# Fitting a minibinder to 5-carboxymethyl-2-hydroxymuconate isomerase

How does a binder grip a surface where hydrophobic side chains lie among charged and polar ones? Covering the former releases ordered water, but covering the latter costs energy unless the binder supplies new partners. This is the problem posed by a largely helical site on 5-carboxymethyl-2-hydroxymuconate isomerase from Alphaproteobacteria.

Target sequence: MPHCIIEYSKNLQKSIEPSALISVVHQAAIECGLFEPDDIRSRAVAFDDHQIRADKHSFIHVTLRIMIGRSTAQKQQLSREIMAALETLKLSSIIFSVEICDIDQTTYTKVTL

Starting binder, 68 residues: NEEGLSEEERRRRRQLKHRLRRRVFRALKRAFRQYKEEGGEENEEANERFLRTRKALLALMPAIDKAF

Co-folded model of the target and the binder:
Amino acid sequence: MPHCIIEYSKNLQKSIEPSALISVVHQAAIECGLFEPDDIRSRAVAFDDHQIRADKHSFIHVTLRIMIGRSTAQKQQLSREIMAALETLKLSSIIFSVEICDIDQTTYTKVTL
Amino acid sequence: NEEGLSEEERRRRRQLKHRLRRRVFRALKRAFRQYKEEGGEENEEANERFLRTRKALLALMPAIDKAF
């Protein structure tokens, strides 16, 4: 049920494979111990065009959408773990950001076929 | 190669895959920590060793997924 959504500038593909980026973020979310590993869904989208600070060339933004009910401390732990994992990529001239969002459980629907 | 496997056997294979991926991820974090402790970017040998290790570890993720 957690969704890891990775948005990044396409110029990063010269530096890291998108599948490796997804794997690192996905495993970071698992490491926190808040979710069943099989419940986590991760994906990435490259942006062909972007504008950020003039002295930076790239960005990675991770949105982790989770079912409502986790504490602030748990969300902070999750955010820190994902950020630490992004740092292992050893990228430069880049902005990292991570946000944790609650999913409204009363309107969320899922079917596995 | 999951054809003919029971649901329990498929579950065991998924659990093994998750354990292996976790070990690779934890190894990556350890290697990065060691790189930082050895001086990081200012230590050319440590930097080169980390990049080789990262490349090998990140290549293991898709290999594990393919095997299971």

None of these binders has been made or assayed, so all structures and binding effects are computed predictions.

The binder meets the target with two helices joined by a loop. In each trial, a script makes substitutions in the reference, meaning the best design so far. Substitutions always refer to the binder.

## The polar residues of helix 1 and the loop

Q: In trial 1, what do R22L and L28I in helix 1 do?

A: The variant is predicted to bind worse. In the reference, binder Arg22 forms a salt bridge with target Glu31, and binder Leu28 rests against target Thr88. Leucine cannot pair with a carboxylate, and isoleucine branches closer to the backbone. The variant cannot be placed reliably, so its contacts are unknown.

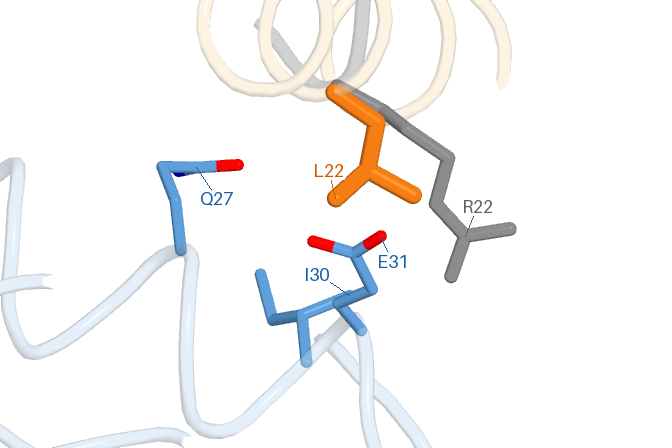
R22L near target Gln27, Ile30 and Glu31, with the old side chain gray, the new one orange and target residues blue. Dashes in these pictures mark polar contacts in a single prediction; a bond that most other predictions lack is treated as absent in the text.

Q: How does trial 2 fare with R22G, Y35T and N47Y?

A: Predicted binding is weaker. Glycine removes the charge facing target Glu31 and tends to loosen helices. The other substitutions replace binder Tyr35 (helix 1) and Asn47 (helix 2), both hydrogen-bonded to target Lys90. The modelled placement is again too uncertain to show which matters.

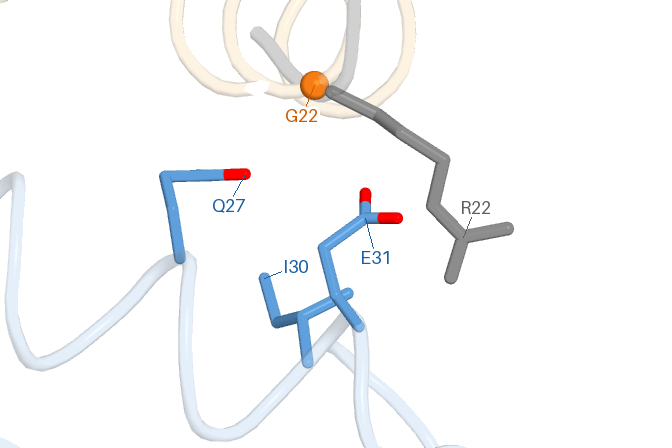
R22G with target Gln27, Ile30 and Glu31.

Q: What follows from R22D and the loop substitution E41Q in trial 3?

A: Predicted affinity is lower. Aspartate could repel target Glu31, while glutamine lacks the charge that pairs binder Glu41 with target Lys90. These remain inferences, since no dependable complex emerges. All three variants lacking Arg22 also carry other substitutions, so its own role is unsettled.

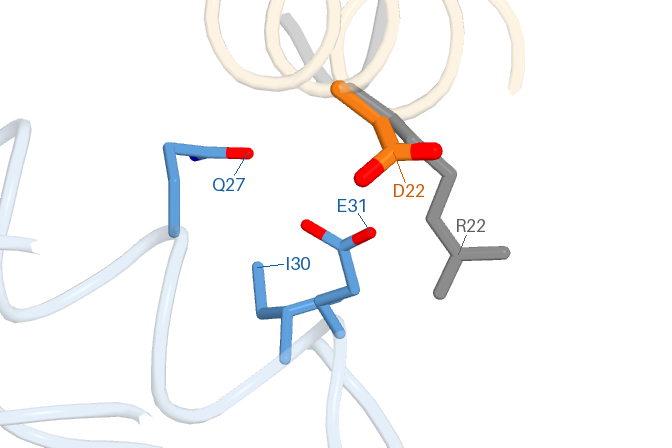
R22D beside target Gln27, Ile30 and Glu31.

Q: Trial 4 tries R14Q and F32E in helix 1. What happens?

A: This pair is expected to reduce affinity. Binder Arg14 forms a salt bridge with target Asp38, which glutamine only grazes. Binder Phe32 covers target Glu87 and Thr88, but glutamate keeps only Thr88, perhaps because like charges repel. The pair is not carried forward.

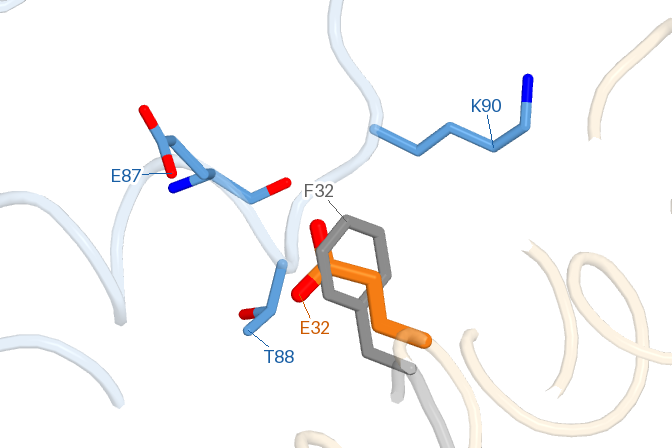
F32E with target Glu87, Thr88 and Lys90.

## The middle of the interface

Q: What is the effect of K29M in helix 1, tested in trial 5?

A: Predicted binding is improved, and this becomes the reference. Binder Lys29 forms salt bridges with target Glu31 and Glu81; methionine instead lies against target Ala84, Ala85 and Thr88. A neutral chain plausibly suits these methyl groups better than a charge that needs water. Binder Arg22 also loses its salt bridge to Glu31, so that pairing appears dispensable.

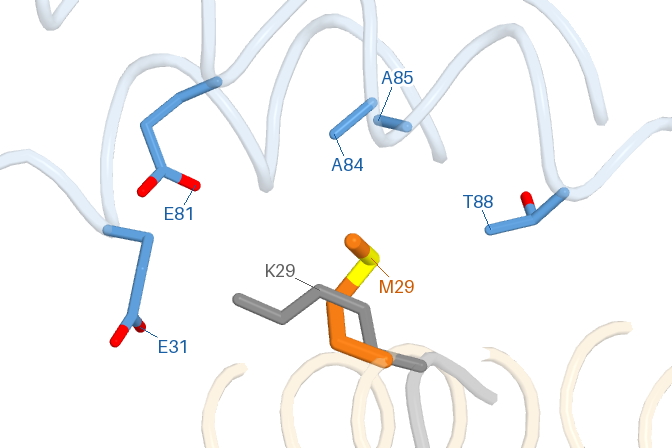
K29M among target Glu31, Glu81, Ala84, Ala85 and Thr88.

Q: How do F25W in helix 1 and M61A in helix 2 perform in trial 6?

A: The design is predicted to bind far worse. Binder Phe25 sits against target Gln27, Ala28, Glu31 and Ala85. The larger tryptophan misses Ala85, as does binder Met29 now, suggesting a poorer fit. Meanwhile, binder Met61 spans target Ser23 and Gln27, whereas alanine scarcely reaches Ser23. Either substitution could be responsible.

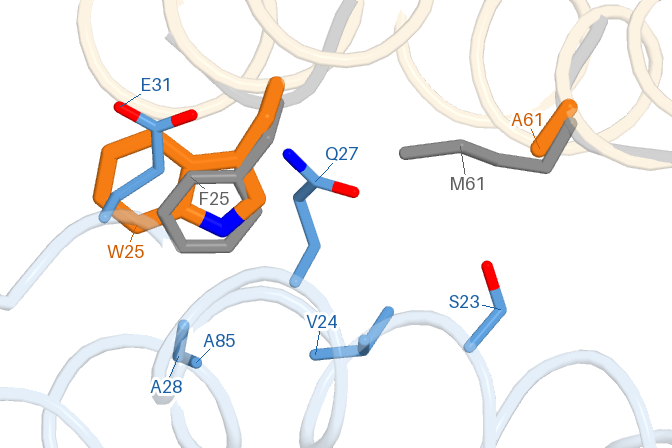
F25W and M61A with target Ser23, Val24, Gln27, Ala28, Glu31 and Ala85.

## The edges of the interface

Q: In trial 7, what comes of P62V and D65N near the end of helix 2?

A: Predicted affinity is higher, and both are kept. Neither binder Pro62 nor Asp65 holds a steady target contact. Valine now touches target Glu17 and restores the backbone NH that proline lacks. Asparagine, which can donate as well as accept, hydrogen-bonds to target Ser19, including its backbone, and Ser23. The wider footprint seems to outweigh binder His18 losing target Pro37 and Asp38.

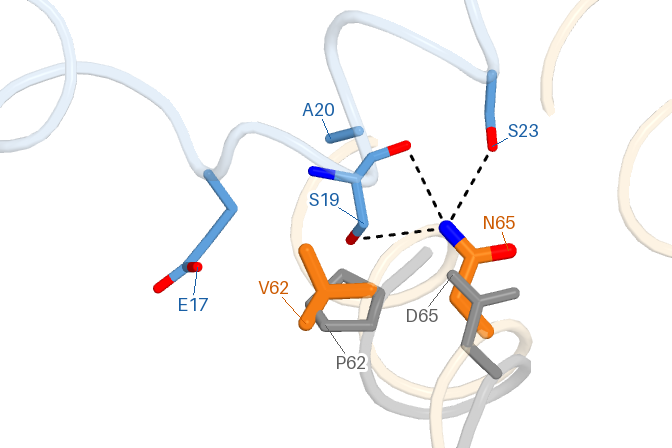
D65N and P62V near target Glu17, Ser19, Ala20 and Ser23, with the old binder laid onto the new pose.

Q: What does trial 8 show for R21A, F32Q and V62I?

A: Predicted binding is reduced. Alanine hardly reaches target Gln27, against which binder Arg21 lies, and glutamine keeps target Thr88 but loses the ring's contact with Glu87. Isoleucine adds target Ala20, yet binder Asn65 loses its bond to the target Ser19 backbone. Thinner packing along helix 1 is one possible cause.

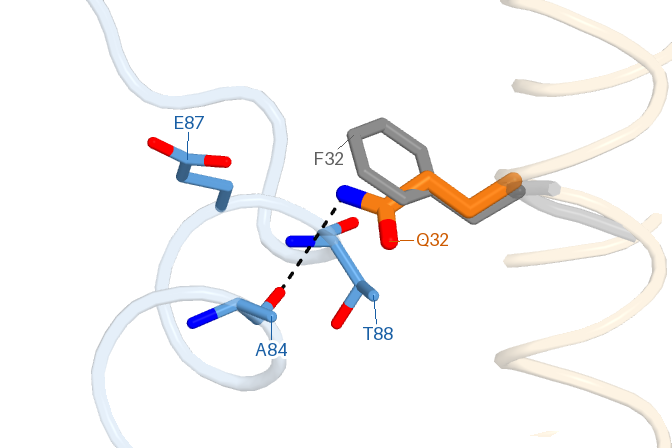
F32Q with target Ala84, Glu87 and Thr88.

Q: Trial 9 places Y35R and E41W in and beside the loop. What is the result?

A: Together they are expected to reduce affinity. Binder Tyr35 hydrogen-bonds to target Lys90, whereas arginine brings a like charge and finds no lasting partner. Tryptophan leans on Lys90 but cannot replace the salt bridge from binder Glu41. Binder Asn47 loses its bond to Lys90 too, so the lysine is probably left short of polar partners.

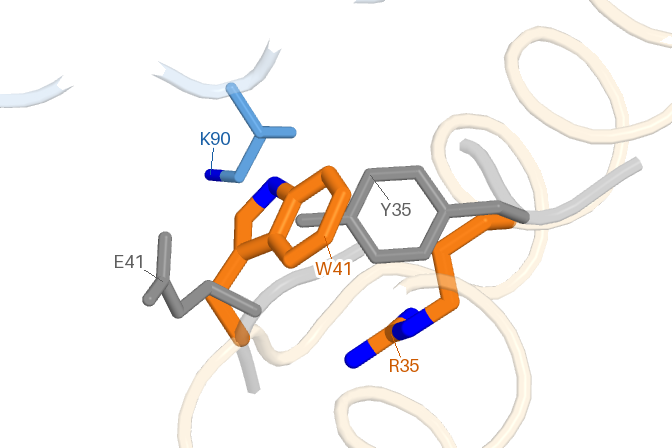
E41W and Y35R around target Lys90.

Q: How does trial 10 turn out with H18R, R21Q and L51T?

A: This variant is predicted to bind better and becomes the reference. Binder His18 has no steady contact, while the longer, charged arginine forms a salt bridge with target Asp38. Glutamine preserves the packing of binder Arg21 against target Gln27. In helix 2, threonine gives up the contact between binder Leu51 and target Lys90. The salt bridge is an appealing explanation, but it is not isolated.

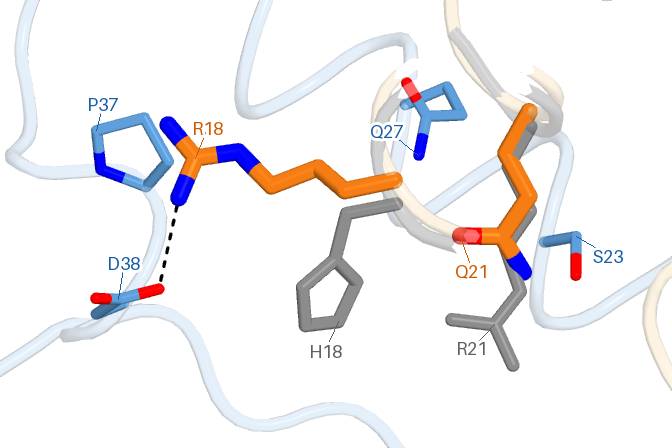
R21Q and H18R with target Ser23, Gln27, Pro37 and Asp38.

## Around target Thr88, Leu89 and Lys90

Q: What does R54V in helix 2 do in trial 11?

A: Predicted binding is essentially unchanged, and the reference stays. Valine packs against target Leu89 and Lys90 just as binder Arg54 does, suggesting that this position mainly supplies hydrocarbon surface. Binder Tyr35 loses its hydrogen bond to Lys90 without evident net cost.

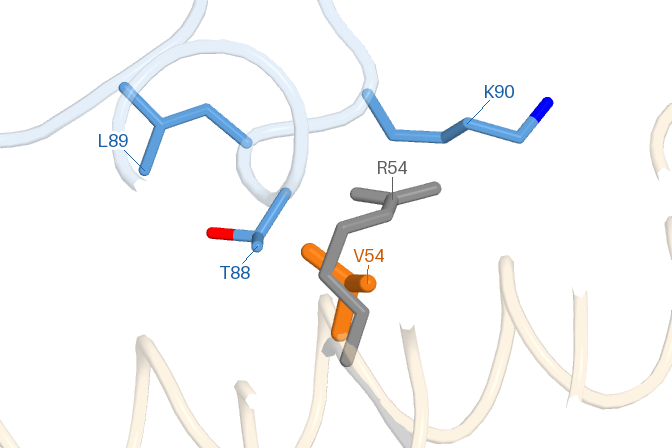
R54V beside target Thr88, Leu89 and Lys90.

Q: And R23I with F32H, both in helix 1, in trial 12?

A: Predicted affinity is about the same, so neither is adopted. Binder position 23 has no steady target contact with either side chain. Histidine covers target Glu87 and Thr88 as binder Phe32 does, hinting that a flat ring matters more here than strong hydrophobicity.

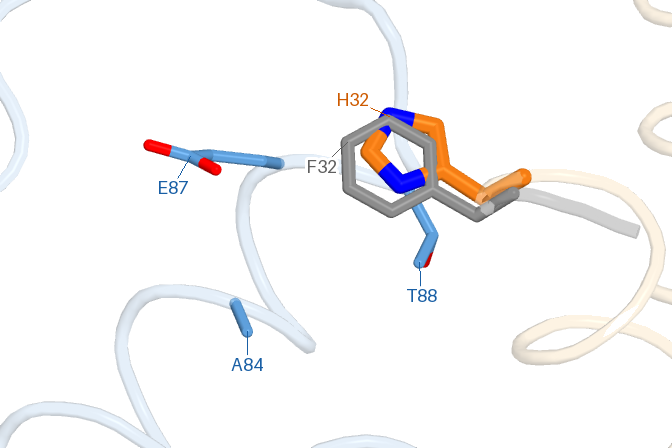
F32H with target Ala84, Glu87 and Thr88.

Q: Trial 13 combines F50Y with R54V in helix 2. What changes?

A: Predicted binding is stronger, and both enter the reference. Binder Phe50 packs against target Thr88 and Lys90. Tyrosine keeps Lys90 and, with its added hydroxyl, hydrogen-bonds to the Thr88 backbone. Binder Val54 retains target Leu89 and Lys90, while binder Thr51 gains Lys90 and Leu58 gains target Ile16. Since R54V alone makes no clear difference, the gain points to tyrosine, at least alongside valine.

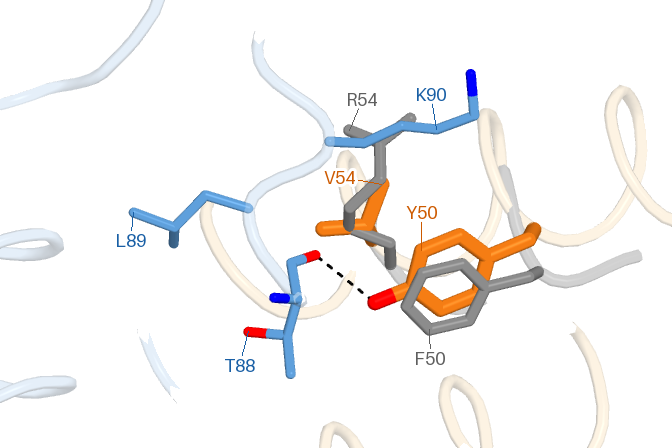
R54V and F50Y against target Thr88, Leu89 and Lys90.

Q: What happens with M29S in trial 14?

A: Predicted binding holds about level, and methionine stays. Binder Met29 by now touches only target Thr88, and serine makes no steady contact. The earlier gain from K29M may therefore owe more to removing lysine than to adding packing, although the surrounding design has changed since.

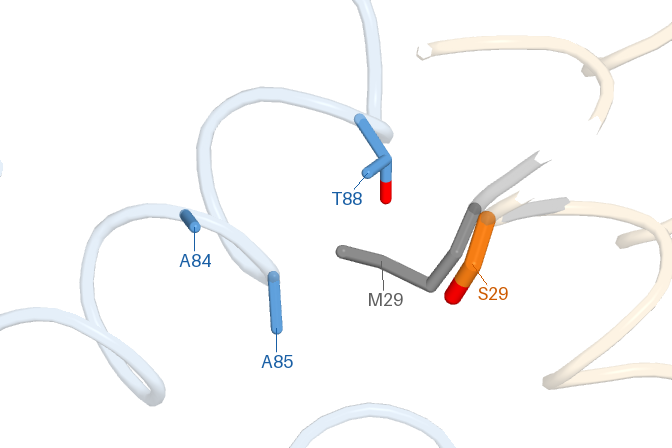
M29S near target Ala84, Ala85 and Thr88.

## Across both helices

Q: How do F25M and T51V fare in trial 15?

A: The pair is predicted to bind worse. Methionine keeps target Val24, Gln27 and Ala85, but loses Ala28 and Glu31, which binder Phe25 also covers. Valine resembles binder Thr51 in shape and still touches target Lys90, but lacks the hydroxyl that now hydrogen-bonds to it. Either loss could contribute.

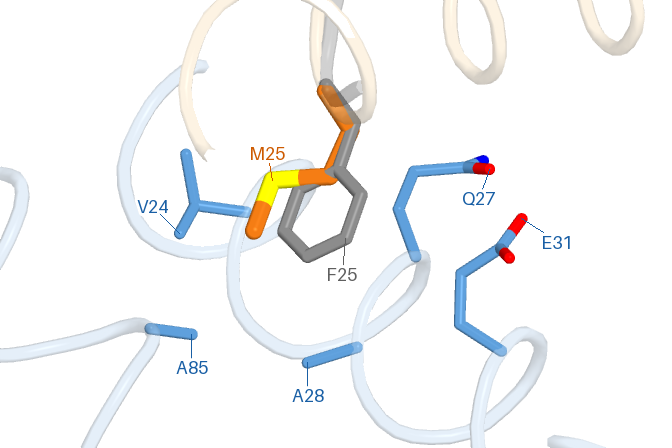
F25M among target Val24, Gln27, Ala28, Glu31 and Ala85.

Q: In trial 16, what is the effect of Q21R, V62E and N65D?

A: Predicted affinity is lower. Arginine only brushes target Gln27, where binder Gln21 packs. Aspartate keeps binder Asn65's hydrogen bond to target Ser23 but loses the one to the Ser19 backbone. Glutamate adds contacts with target Ala20 and Ser19, yet puts a negative charge against target Glu17, which valine touches without one. Repulsion may offset the added contacts.

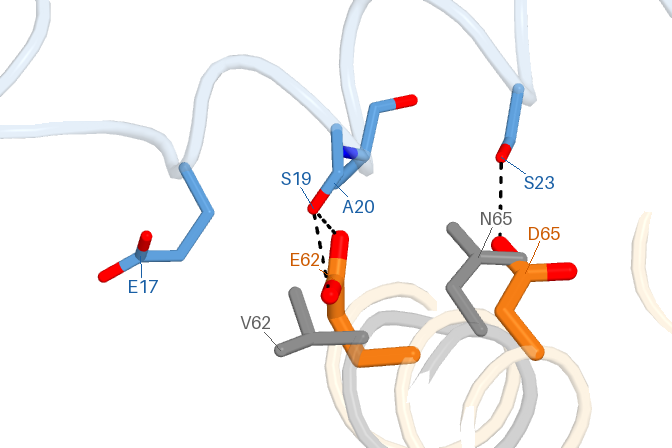
V62E and N65D with target Glu17, Ser19, Ala20 and Ser23.

Q: What do Y50D and V54P do in trial 17?

A: Predicted binding is much weaker. Aspartate makes no steady contact, forfeiting binder Tyr50's bond to the target Thr88 backbone and its packing on Lys90. Proline keeps Lys90 but loses valine's contact with target Leu89, and may distort helix 2. Consistent with that, binder Leu58 loses target Ile16.

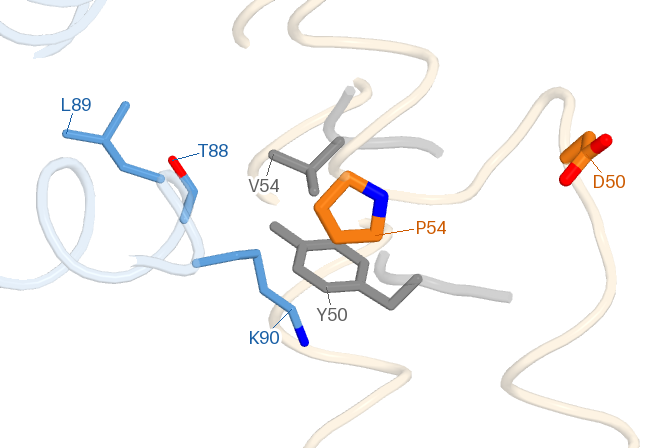
V54P and Y50D near target Thr88, Leu89 and Lys90.

Q: How does trial 18 come out with F32T and V54L?

A: These substitutions are expected to reduce affinity sharply. Threonine touches target Thr88 but, unlike binder Phe32, misses Glu87. Leucine retains valine's contacts with target Leu89 and Lys90, while binder Thr51 stops packing against Lys90. These modest contact changes do not fully explain so large a drop.

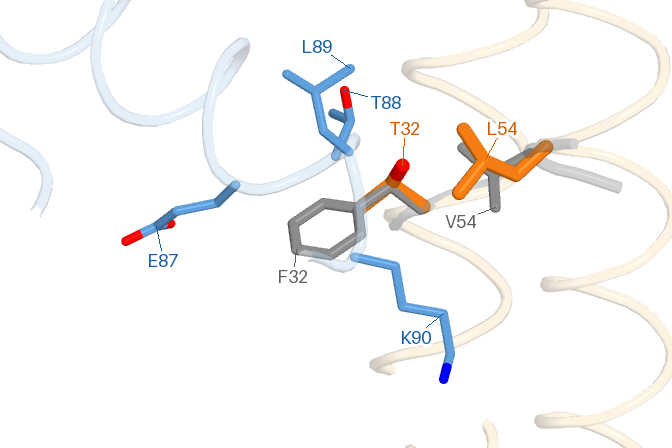
V54L and F32T with target Glu87, Thr88, Leu89 and Lys90.

## The whole interface

The best design comes from trial 13 and carries H18R, R21Q, K29M, F50Y, L51T, R54V, P62V and D65N. It is predicted to bind far better than the starting binder, and its interface is modelled with confidence.

Final binder: NEEGLSEEERRRRRQLKRRLQRRVFRALMRAFRQYKEEGGEENEEANERYTRTVKALLALMVAINKAF

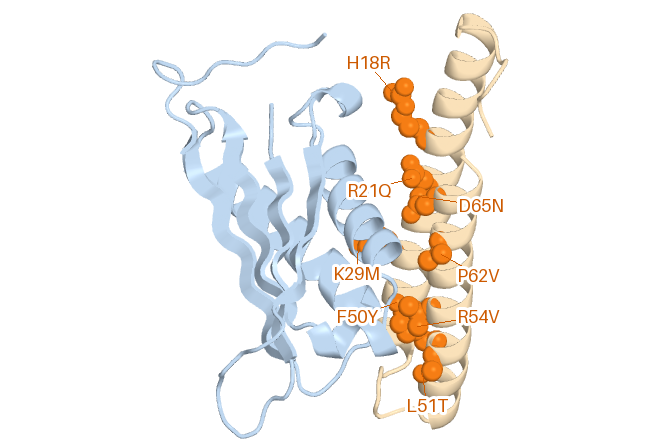
The final complex, with the target pale blue, the binder pale orange and side chains that differ from the start as orange spheres.

Many substitutions are tested only in combination, so the preferences of single positions remain inferences. At the centre, the predictions favor binder Phe25 over target Val24, Gln27, Ala28, Glu31 and Ala85, and a flat ring at binder position 32 across target Glu87 and Thr88. Binder position 29 does better with methionine than lysine, and tolerates serine.

On helix 2, they favor binder Tyr50 bonding to the target Thr88 backbone, Val54 and Leu58 against target Leu89, and Met61 against target Ser23. Target Lys90 appears to suit packing along its chain together with polar partners, such as binder Asn47 and Thr51.

At the edges, the favored design pairs binder Arg18 with target Asp38 and Arg26 with target Glu31. Neutral binder Gln21, Val62 and Asn65 meet target Gln27, Glu17 and the Ser19/Ser23 pair, respectively.

The predictions argue against replacing the binder's rings at 25, 32 and 50 with non-aromatic side chains, against proline within helix 2, and against placing like charges beside target Glu17, Glu87 or Lys90.